Substitutions in a minibinder against a Bartonella DUF2190 domain-containing protein

The target is a DUF2190 domain-containing protein from Bartonella.

Target sequence: MSTMILIKSFRAAAEISPYCIVAARTDGMVATASGKGDKLLGTAGSCGAKAGEMLDVGQCGWGEVMCGGNISFGDCLTSDAKGHAIKAEVADRTIGIAMSDGSAGDVISFKIN

Starting binder sequence: MDIDALAKAAAKAIENGDKRQAIKLIKQLIDAEKEEAKKASKKEKPQYEMIIKNLKQIIKMLEQE

Predicted starting complex, target first:
Amino acid sequence: MSTMILIKSFRAAAEISPYCIVAARTDGMVATASGKGDKLLGTAGSCGAKAGEMLDVGQCGWGEVMCGGNISFGDCLTSDAKGHAIKAEVADRTIGIAMSDGSAGDVISFKIN
Amino acid sequence: MDIDALAKAAAKAIENGDKRQAIKLIKQLIDAEKEEAKKASKKEKPQYEMIIKNLKQIIKMLEQE
């Protein structure tokens, strides 16, 4: 069985900082996630996006995300209010599983769901 | 080797693209987490089970590459 890399592109509704978690809007655009209750799609890349730009979001494999708090290798990840990764609780929406330890301000790799 | 050291080594192996070493180290990490789970309180055991499940998912992804 081979691993497939899948990317979907979305239009950014506003400026998105690098490595932030992004969420779907009802109009089909994406914005920086505002919390674990948003429809989390994945992460922006190292360049982020300006308002109106197309943003590629990875759908499988692994990605990078900025931490909003302390993360351990193997934690499930969700979004804080700034679109940064925090440890998910049971029933939280998640973007994937951490593949390194990290603390607020670190960029870590994670396995995409 | 302790959990923190194994996690750091596994993360480094992943960063370096050394899938074989990463899988080896993550398997050791799973064993270490299982040992900690034996010492853990009844309240703490479910978090170890979740971490072990997650670590196995990372191995599965690495084996597919």
């Amino acid at each position: 069985m081979s691993t497939m890399i899948l990317i979907k592109s979305f239009r950014a509704a506003a400026e998105i900082s690098p490595y932030c978690i992004v969420a779907a809007r009802t109009d089909g655009m994406v914005a920086t996630a505002s919390g674990k209750g948003d429809k989390l799609l994945g992460t922006a890349g190292s360049c982020g996006a300006k308002a109106g730009e197309m943003l590629d979001v990875g759908q499988c494999g692994w990605g990078e995300v900025m931490c909003g708090g302390n993360i351990s290798f193997g934690d499930c990840l969700t979004s804080d209010a700034k679109g940064h990764a925090i440890k998910a609780e049971v029933a939280d929406r998640t973007i994937g599983i951490a593949m390194s330890d990290g603390s607020a301000g670190d960029v870590i790799s994670f396995k995409i769901n | 080797m302790d959990i923190d050291a194994l996690a750091k080594a596994a993360a480094k192996a992943i960063e370096n693209g050394d899938k074989r070493q990463a899988i080896k180290l993550i398997k050791q990490l799973i064993d270490a987490e299982k040992e900690e789970a034996k010492k853990a309180s009844k309240k703490e055991k479910p978090q170890y089970e979740m971490i072990i499940k997650n670590l196995k998912q990372i191995i599965k992804m690495l084996e597919q590459e």

All structures and effects on binding described here are predicted by computation and have not been measured in a laboratory.

The first design changes binder isoleucine 51 to lysine and glutamate 65 to glutamine. Ile51, on the third helix, only grazes target Gly74, and Glu65, at the end of the chain, brushes target Thr3. The pair is predicted to be beneficial, and this becomes the working design. Lys51 rests against target Gly74 and forms a salt bridge with target Asp75, while Gln65 makes faint contact with target Trp62. The new charge pair is a plausible source of the gain, although neither substitution is made alone.

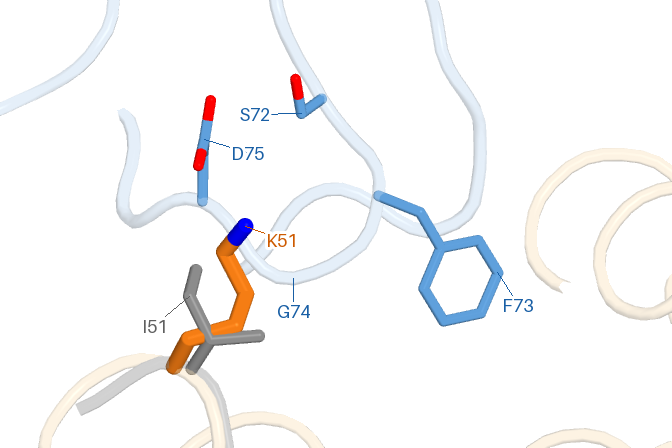
Isoleucine 51 to lysine, with the old side chain in gray, the new one in orange, and target Ser72, Phe73, Gly74 and Asp75 in blue. The close-ups each come from a single predicted structure, whose polar contacts are dashed; some don't hold up in repeat predictions, and the text doesn't count them.

On the binder's second helix, glutamate 33 to tyrosine replaces a residue that has no lasting contact with the target. The substitution is predicted to boost binding and joins the working design. Tyr33 does not engage the target either, but binder Lys51 gains a hydrogen bond to the backbone of target Phe73. The effect may be indirect, perhaps through the way the helices settle together, though the contacts do not establish this.

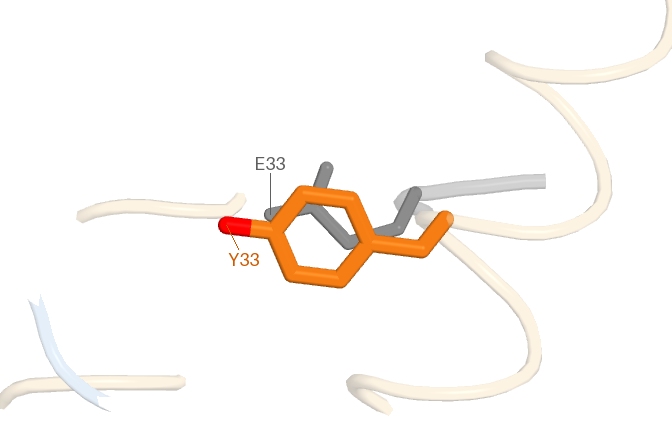
Glutamate 33 to tyrosine, with no target residue near enough to be drawn.

Glutamine 64 to serine shortens a side chain near the end of the binder's third helix that makes no consistent contact with the target. The change is predicted to be neutral, and the working design keeps Gln64. The serine also stays clear of the target, which probably explains why the exchange matters so little.

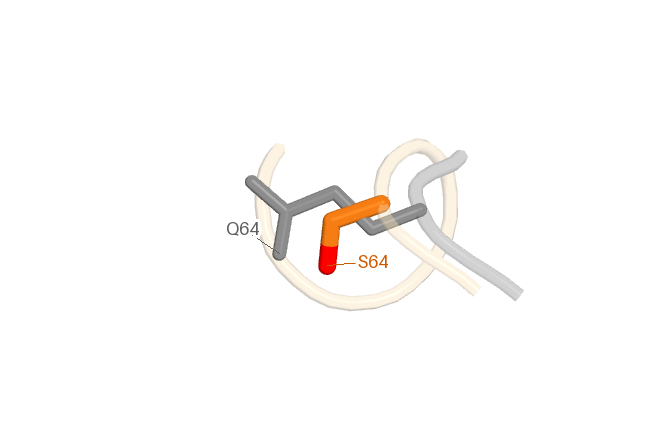
Glutamine 64 to serine, with no target residue close enough to show.

The next design combines alanine 10 to methionine with leucine 55 to valine. Both binder residues lie against target Phe73, one from the first helix and one from the third. The combination is predicted to be strongly deleterious and is set aside. Met10 and Val55 still touch that residue, but binder Ala11 no longer does. Enlarging one side of the pocket around the ring while shrinking another probably spoils its shape, even though the lining stays hydrophobic.

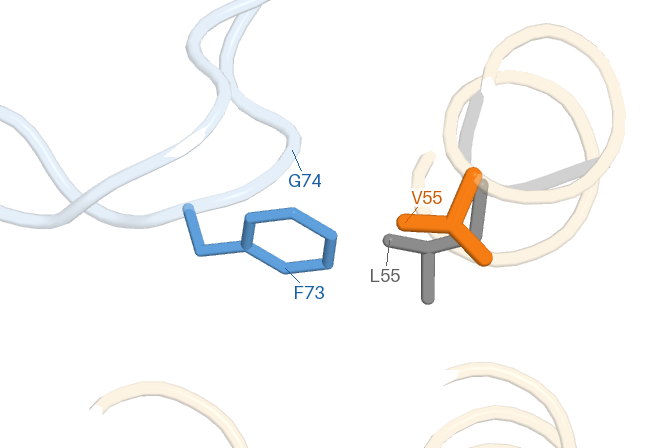
Leucine 55 to valine, beside target Phe73 and Gly74.

Asparagine 54 to alanine and isoleucine 58 to alanine come together on the binder's third helix. Asn54 hydrogen bonds to the backbone of target Gly74 and touches target Ile97, while Ile58 sits among target Phe73, Ile97, Met99 and Lys111. This pair is predicted to destabilize the complex greatly and is not kept. The binder shifts, placing Ala54 against target Ile97 and Lys111, and Ala58 against target Trp62. Binder Gln47 and Lys51 find new backbone hydrogen bonds, but binder Ala11 leaves target Ser100, and binder Ile14 leaves target Trp62 and Met99. Between them, the original side chains seem to hold the binder in register.

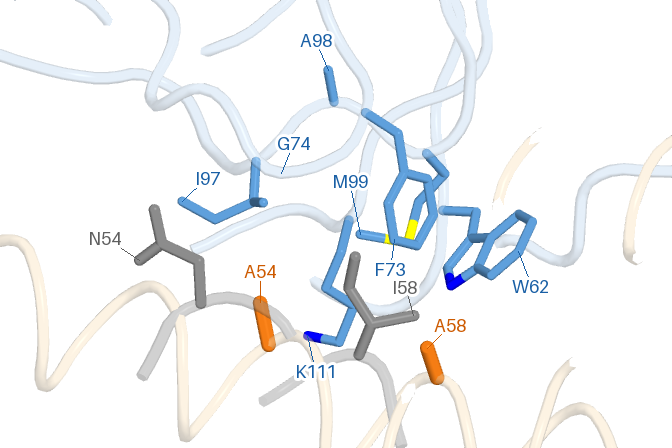
Isoleucine 58 to alanine and asparagine 54 to alanine, with target residues including Trp62, Phe73, Gly74, Ile97, Met99 and Lys111.

Another design changes binder lysine 51 to alanine and leucine 55 to methionine. Lys51 engages target Asp75, Gly74 and the Phe73 backbone, and Leu55 leans on target Phe73. The substitutions are predicted to diminish binding, so the working design stands. Ala51 loses both the salt bridge and the hydrogen bond. Met55 stays on target Phe73, but binder Ala7 and Ala11 lose touch with it, while binder Asn54 settles against target Gly74. The lost polar interactions, the rearranged pocket or both could be responsible.

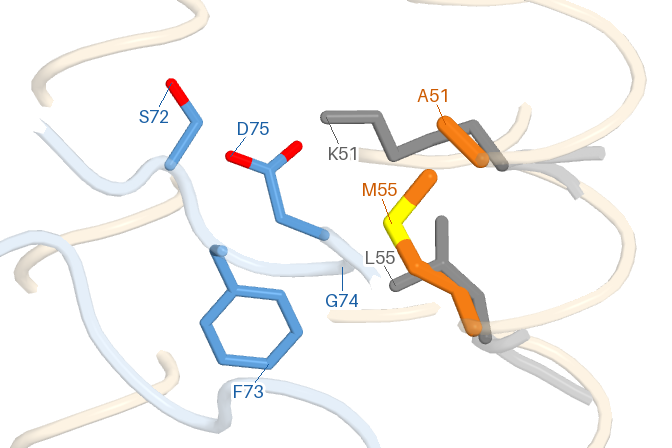
Lysine 51 to alanine and leucine 55 to methionine, near target Ser72, Phe73, Gly74 and Asp75.

Lysine 60 to glutamate reverses a charge on the binder's third helix, at a residue with no regular partner on the target. It is predicted to be tolerated, with no clear gain, and is not adopted. Glu60 finds no partner either, suggesting that the sign of this charge has little bearing on the interface.

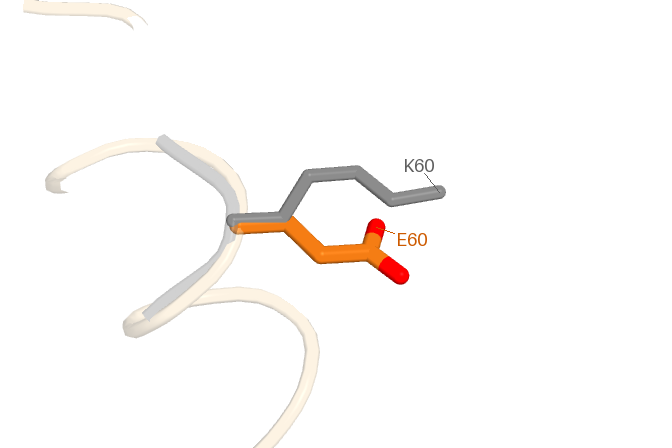
Lysine 60 to glutamate, with no target residue within drawing distance.

Alanine 10 to proline is then paired with methionine 61 to arginine. Binder Ala10 touches target Phe73, and binder Met61 lies across target Gly61, Trp62, Met99 and Lys111. The pair is predicted to be severely damaging and is dropped. The binder can no longer be placed reliably, so any explanation rests on general chemistry. Proline tends to break a helix, and arginine would bring a positive charge into a largely nonpolar patch beside target Lys111.

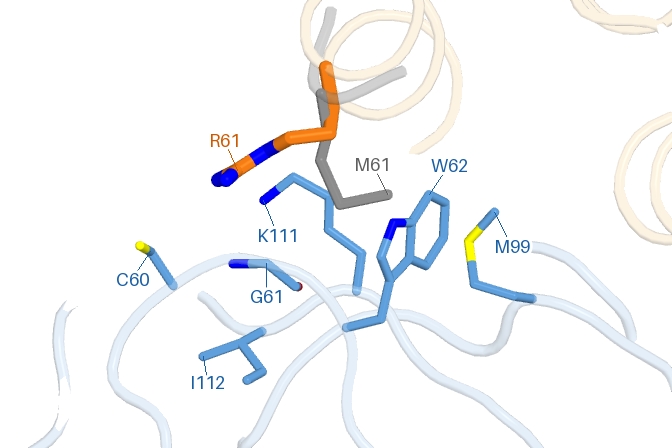
Methionine 61 to arginine, with target residues including Gly61, Trp62, Met99 and Lys111.

The following design changes binder lysine 51 to leucine and glutamine 57 to glutamate. Lys51 bonds to target Asp75 and the Phe73 backbone, and Gln57 rests on target Ile97 and Lys111. Together the substitutions are predicted to be deleterious, and neither is retained. Leu51 still covers target Gly74 but cannot make the polar interactions. Glu57 keeps the glutamine's neighbors without forming a salt bridge to target Lys111. The likeliest reading is that nonpolar contact at position 51 does not replace the lysine's amino group, though the glutamate may contribute.

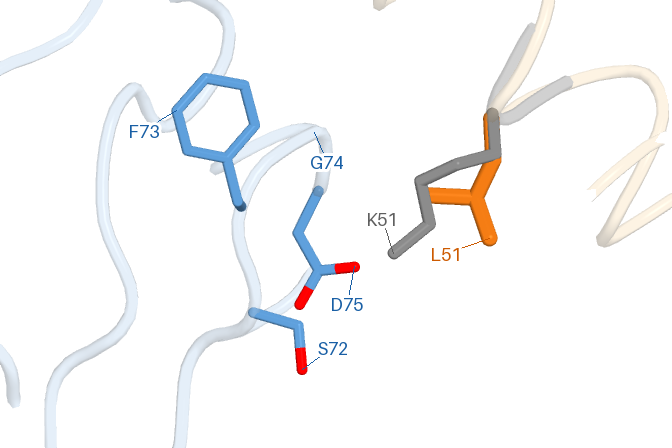
Lysine 51 to leucine, alongside target Ser72, Phe73, Gly74 and Asp75.

Lysine 27 to glutamate alters a residue on the binder's second helix that has no persistent contact with the target. The predicted effect is neutral, and Lys27 stays in the working design. Glu27 likewise remains out of contact, so the reversed charge presumably has little to attract or repel on the target.

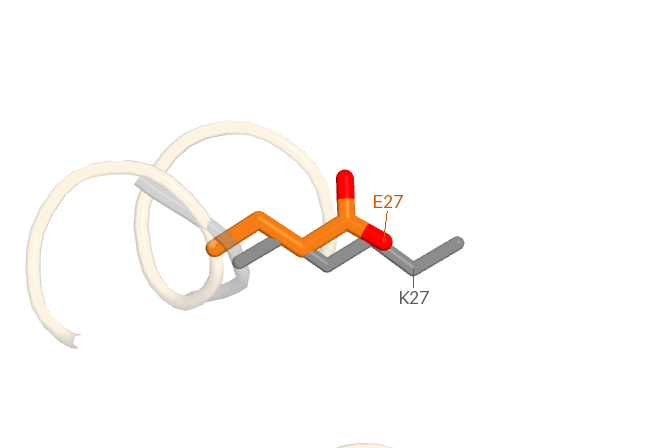
Lysine 27 to glutamate, with no target residue near enough to appear.

Alanine 7 to valine adds two methyl groups to a residue of the binder's first helix that sits against target Phe73. This single substitution is predicted to diminish binding sharply and is rejected. Val7 keeps the contact, and binder Leu62 now reaches target Trp62, so the contacts alone do not explain the loss. A branched side chain may fit poorly so close to the ring, and valine also favors a helix less than alanine does.

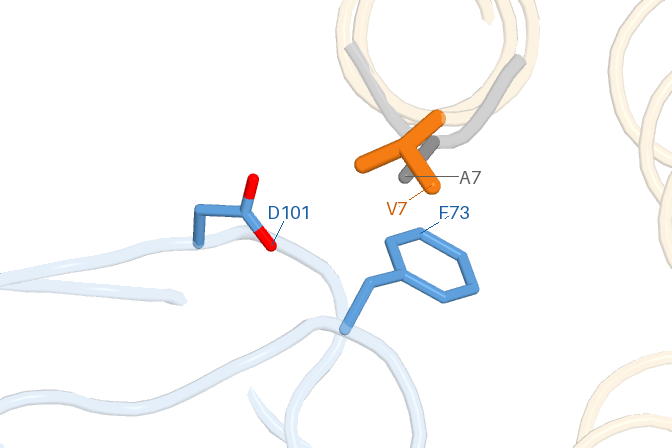
Alanine 7 to valine, next to target Phe73 and Asp101.

Alanine 10 to isoleucine is combined with methionine 61 to serine. Binder Ala10 borders target Phe73, while binder Met61 covers target Gly61, Trp62, Met99 and Lys111. The complex is predicted to be greatly destabilized, and the working design is unchanged. No dependable model of the bound state emerges. Isoleucine may crowd the phenylalanine, and serine may be too short and polar to fill the methionine's place, but their effects cannot be separated.

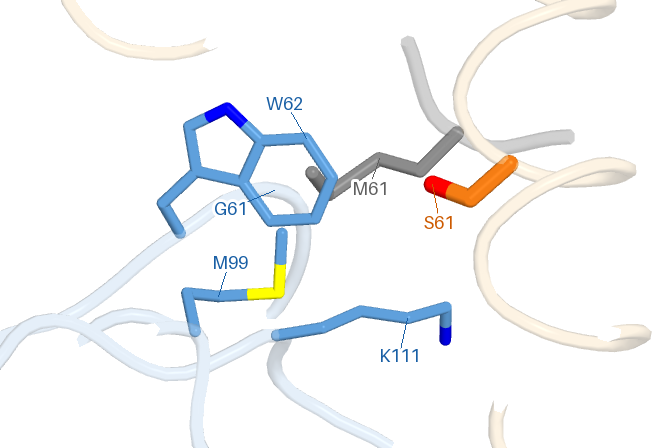
Methionine 61 to serine, with target Gly61, Trp62, Met99 and Lys111.

The next design changes binder alanine 10 to phenylalanine and lysine 51 to asparagine. Ala10 abuts target Phe73, and Lys51 links that residue's backbone with target Asp75. These substitutions are predicted to be highly deleterious and are discarded. The binder's position on the target becomes uncertain. A bulky ring at position 10 could occupy the space that target Phe73 needs, while asparagine has neither the reach nor the charge of lysine.

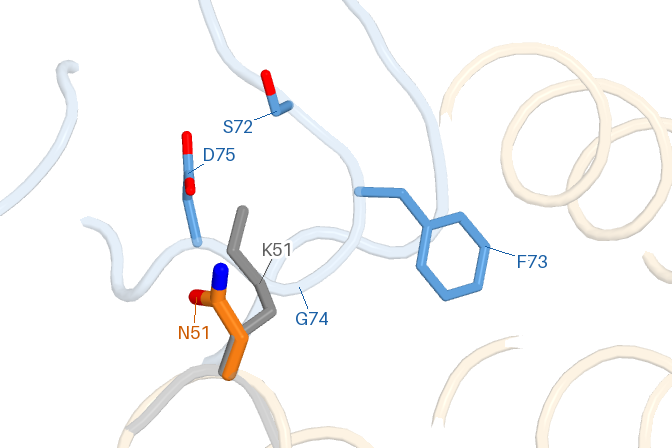
Lysine 51 to asparagine, with the variant overlaid on the working design's pose near target Ser72, Phe73, Gly74 and Asp75.

Methionine 61 to isoleucine exchanges one hydrophobic side chain for another where the binder meets target Gly61, Trp62, Met99 and Lys111. It is predicted to be very damaging, and Met61 is retained. Ile61 loses target Met99 while keeping the other neighbors. Binder Leu29 also parts from target Phe73, and binder Ile58 from target Lys111, although binder Leu62 gains target Trp62. Hydrophobicity alone appears insufficient here, and the long, flexible, unbranched methionine probably follows this surface more closely.

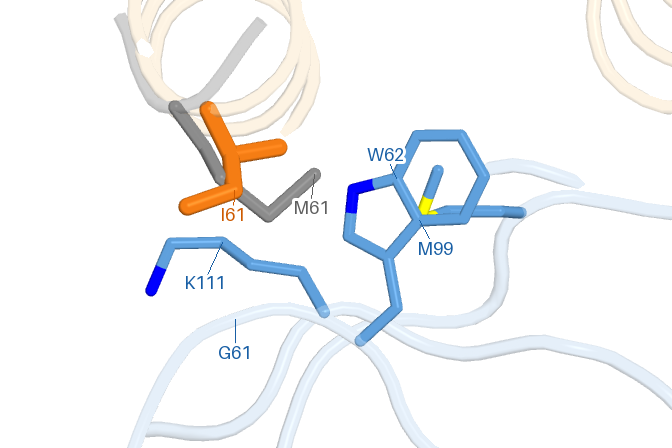
Methionine 61 to isoleucine, among target Gly61, Trp62, Met99 and Lys111.

Alanine 7 to isoleucine and leucine 55 to arginine both alter binder residues that flank target Phe73. Binding is predicted to be greatly diminished, and neither substitution is carried forward. The modelled arrangement is too uncertain for contacts to be read. Isoleucine is branched in the same way as the valine tried at position 7, and arginine would put a charge in the nonpolar pocket, so either could be at fault.

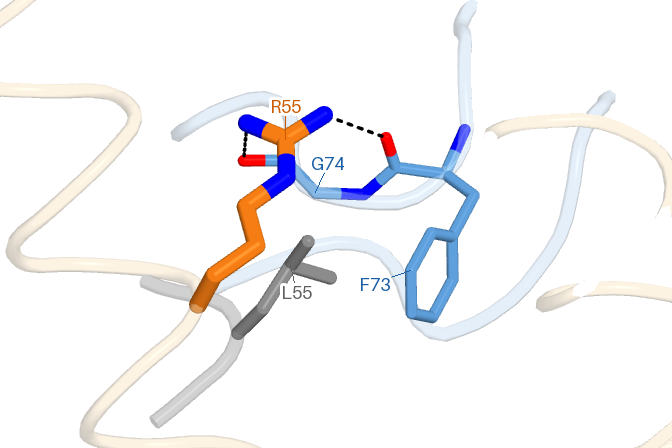
Leucine 55 to arginine, close to target Phe73 and Gly74.

Alanine 7 to lysine replaces the binder's methyl group against target Phe73 with a long, charged side chain. The substitution is predicted to destabilize the complex and is not taken up. Lys7 still touches target Phe73, and adds a hydrogen bond to target Ser72 and a salt bridge with target Asp101. However, binder Lys51 trades its hold on target Gly74 and the Phe73 backbone for a hydrogen bond to target Ser72, and binder Ile58 loses target Phe73. The new polar interactions may partly offset a disturbed fit, which would explain why lysine costs less here than valine.

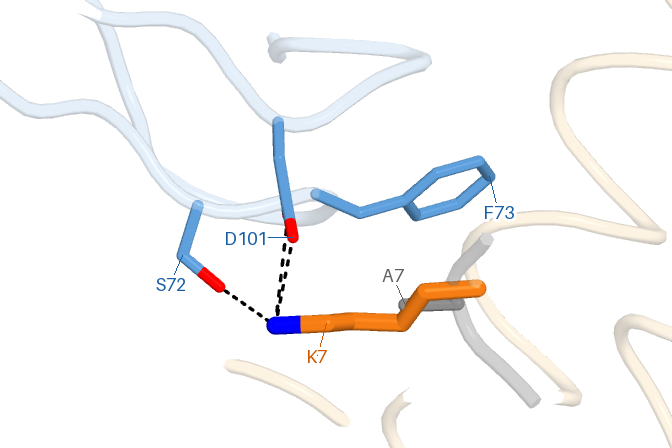
Alanine 7 to lysine, with target Ser72, Phe73 and Asp101.

Alanine 7 to aspartate comes with lysine 51 to glutamate. Binder Ala7 adjoins target Phe73, and binder Lys51 pairs with target Asp75. The combination is predicted to be strongly deleterious and is set aside. No trustworthy placement of the binder is found. Charge repulsion is a reasonable inference, since Asp7 would lie near target Asp101 and Glu51 would face target Asp75.

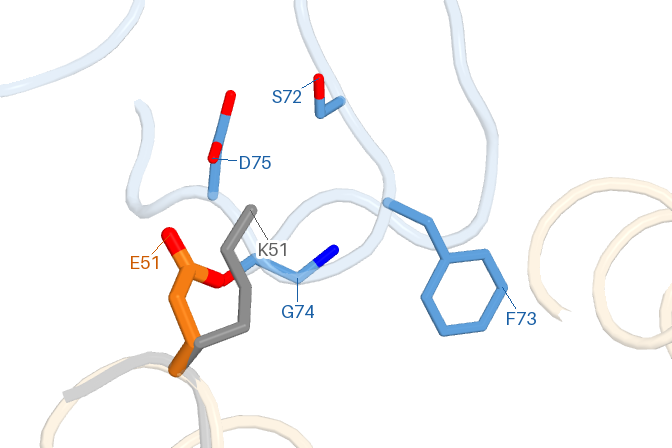
Lysine 51 to glutamate, with the variant superimposed on the working design's pose beside target Ser72, Phe73, Gly74 and Asp75.

Alanine 10 to glutamate is made alone, at a binder position that rests on target Phe73. It is predicted to be severely damaging, so Ala10 remains. The model gives no reliable binding mode. Glutamate is both larger than alanine and costly to bury against an aromatic ring. Together with the paired substitutions at this position, the result suggests a need for a small, nonpolar residue that suits a helix.

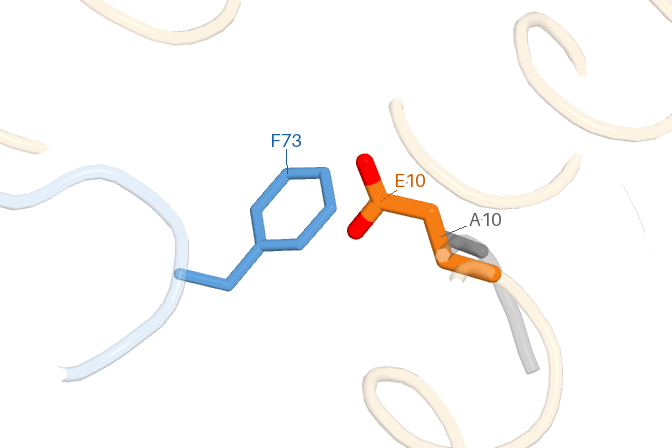
Alanine 10 to glutamate, with the variant laid over the working design's pose next to target Phe73.

Lysine 51 to glutamine removes the charge from the binder residue that engages target Asp75, Gly74 and the Phe73 backbone. On its own, it is predicted to diminish binding greatly, and the lysine is kept. Gln51 only skims those residues, with no salt bridge or hydrogen bond. The loosening spreads, as binder Ala7, Ile14 and Met61 lose target Phe73, Met99 and Gly61, respectively. This supports an anchoring role for the lysine, though it is unclear why glutamine fares worse than the designs carrying alanine or leucine here.

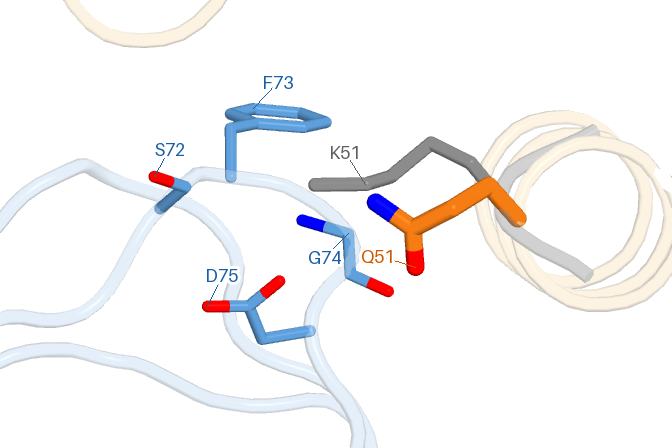
Lysine 51 to glutamine, near target Ser72, Phe73, Gly74 and Asp75.

The best design overall carries isoleucine 51 to lysine, glutamate 65 to glutamine and glutamate 33 to tyrosine. Together these are predicted to be highly advantageous relative to the starting binder, and the interface is modelled with confidence.

Final binder sequence: MDIDALAKAAAKAIENGDKRQAIKLIKQLIDAYKEEAKKASKKEKPQYEMKIKNLKQIIKMLEQQ

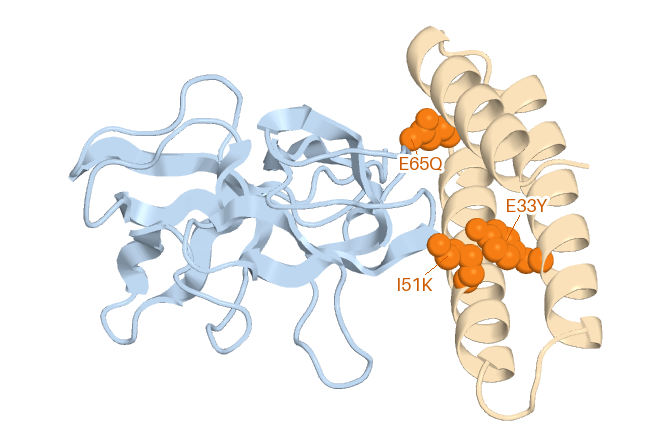
The whole final complex, with the target in pale blue, the binder in pale orange, and the side chains that differ from the start as orange spheres.

The predictions favor a binder that encloses target Phe73 in a closely fitted nonpolar pocket. Binder Ala7, Ala10, Ala11 and Ile14 line it from the first helix, Ile26 and Leu29 from the second, and Leu55 and Ile58 from the third. Alanine is preferred to every alternative tried at positions 7 and 10. The case for Leu55 and Ile58 rests on paired substitutions, and that for the remaining pocket residues on modelled contacts alone.

Around this pocket, the predictions favor lysine at binder position 51, long enough and suitably charged to reach target Asp75 and the Phe73 backbone, and a flexible methionine at position 61 across target Gly61, Trp62, Met99 and Lys111. Binder Asn54 supplies a hydrogen bond to the backbone of target Gly74, and binder Gln57 covers target Ile97 and Lys111. Away from the interface, tyrosine is favored over glutamate at binder position 33, while positions 27, 60 and 64 tolerate the polar substitutions tried. The changes to avoid, as predicted, are added bulk or charge in the pocket, acidic residues facing target Asp75 or Asp101, trimming positions 54 and 58 together, a shorter or branched side chain at position 61, and loss of the positive charge at position 51.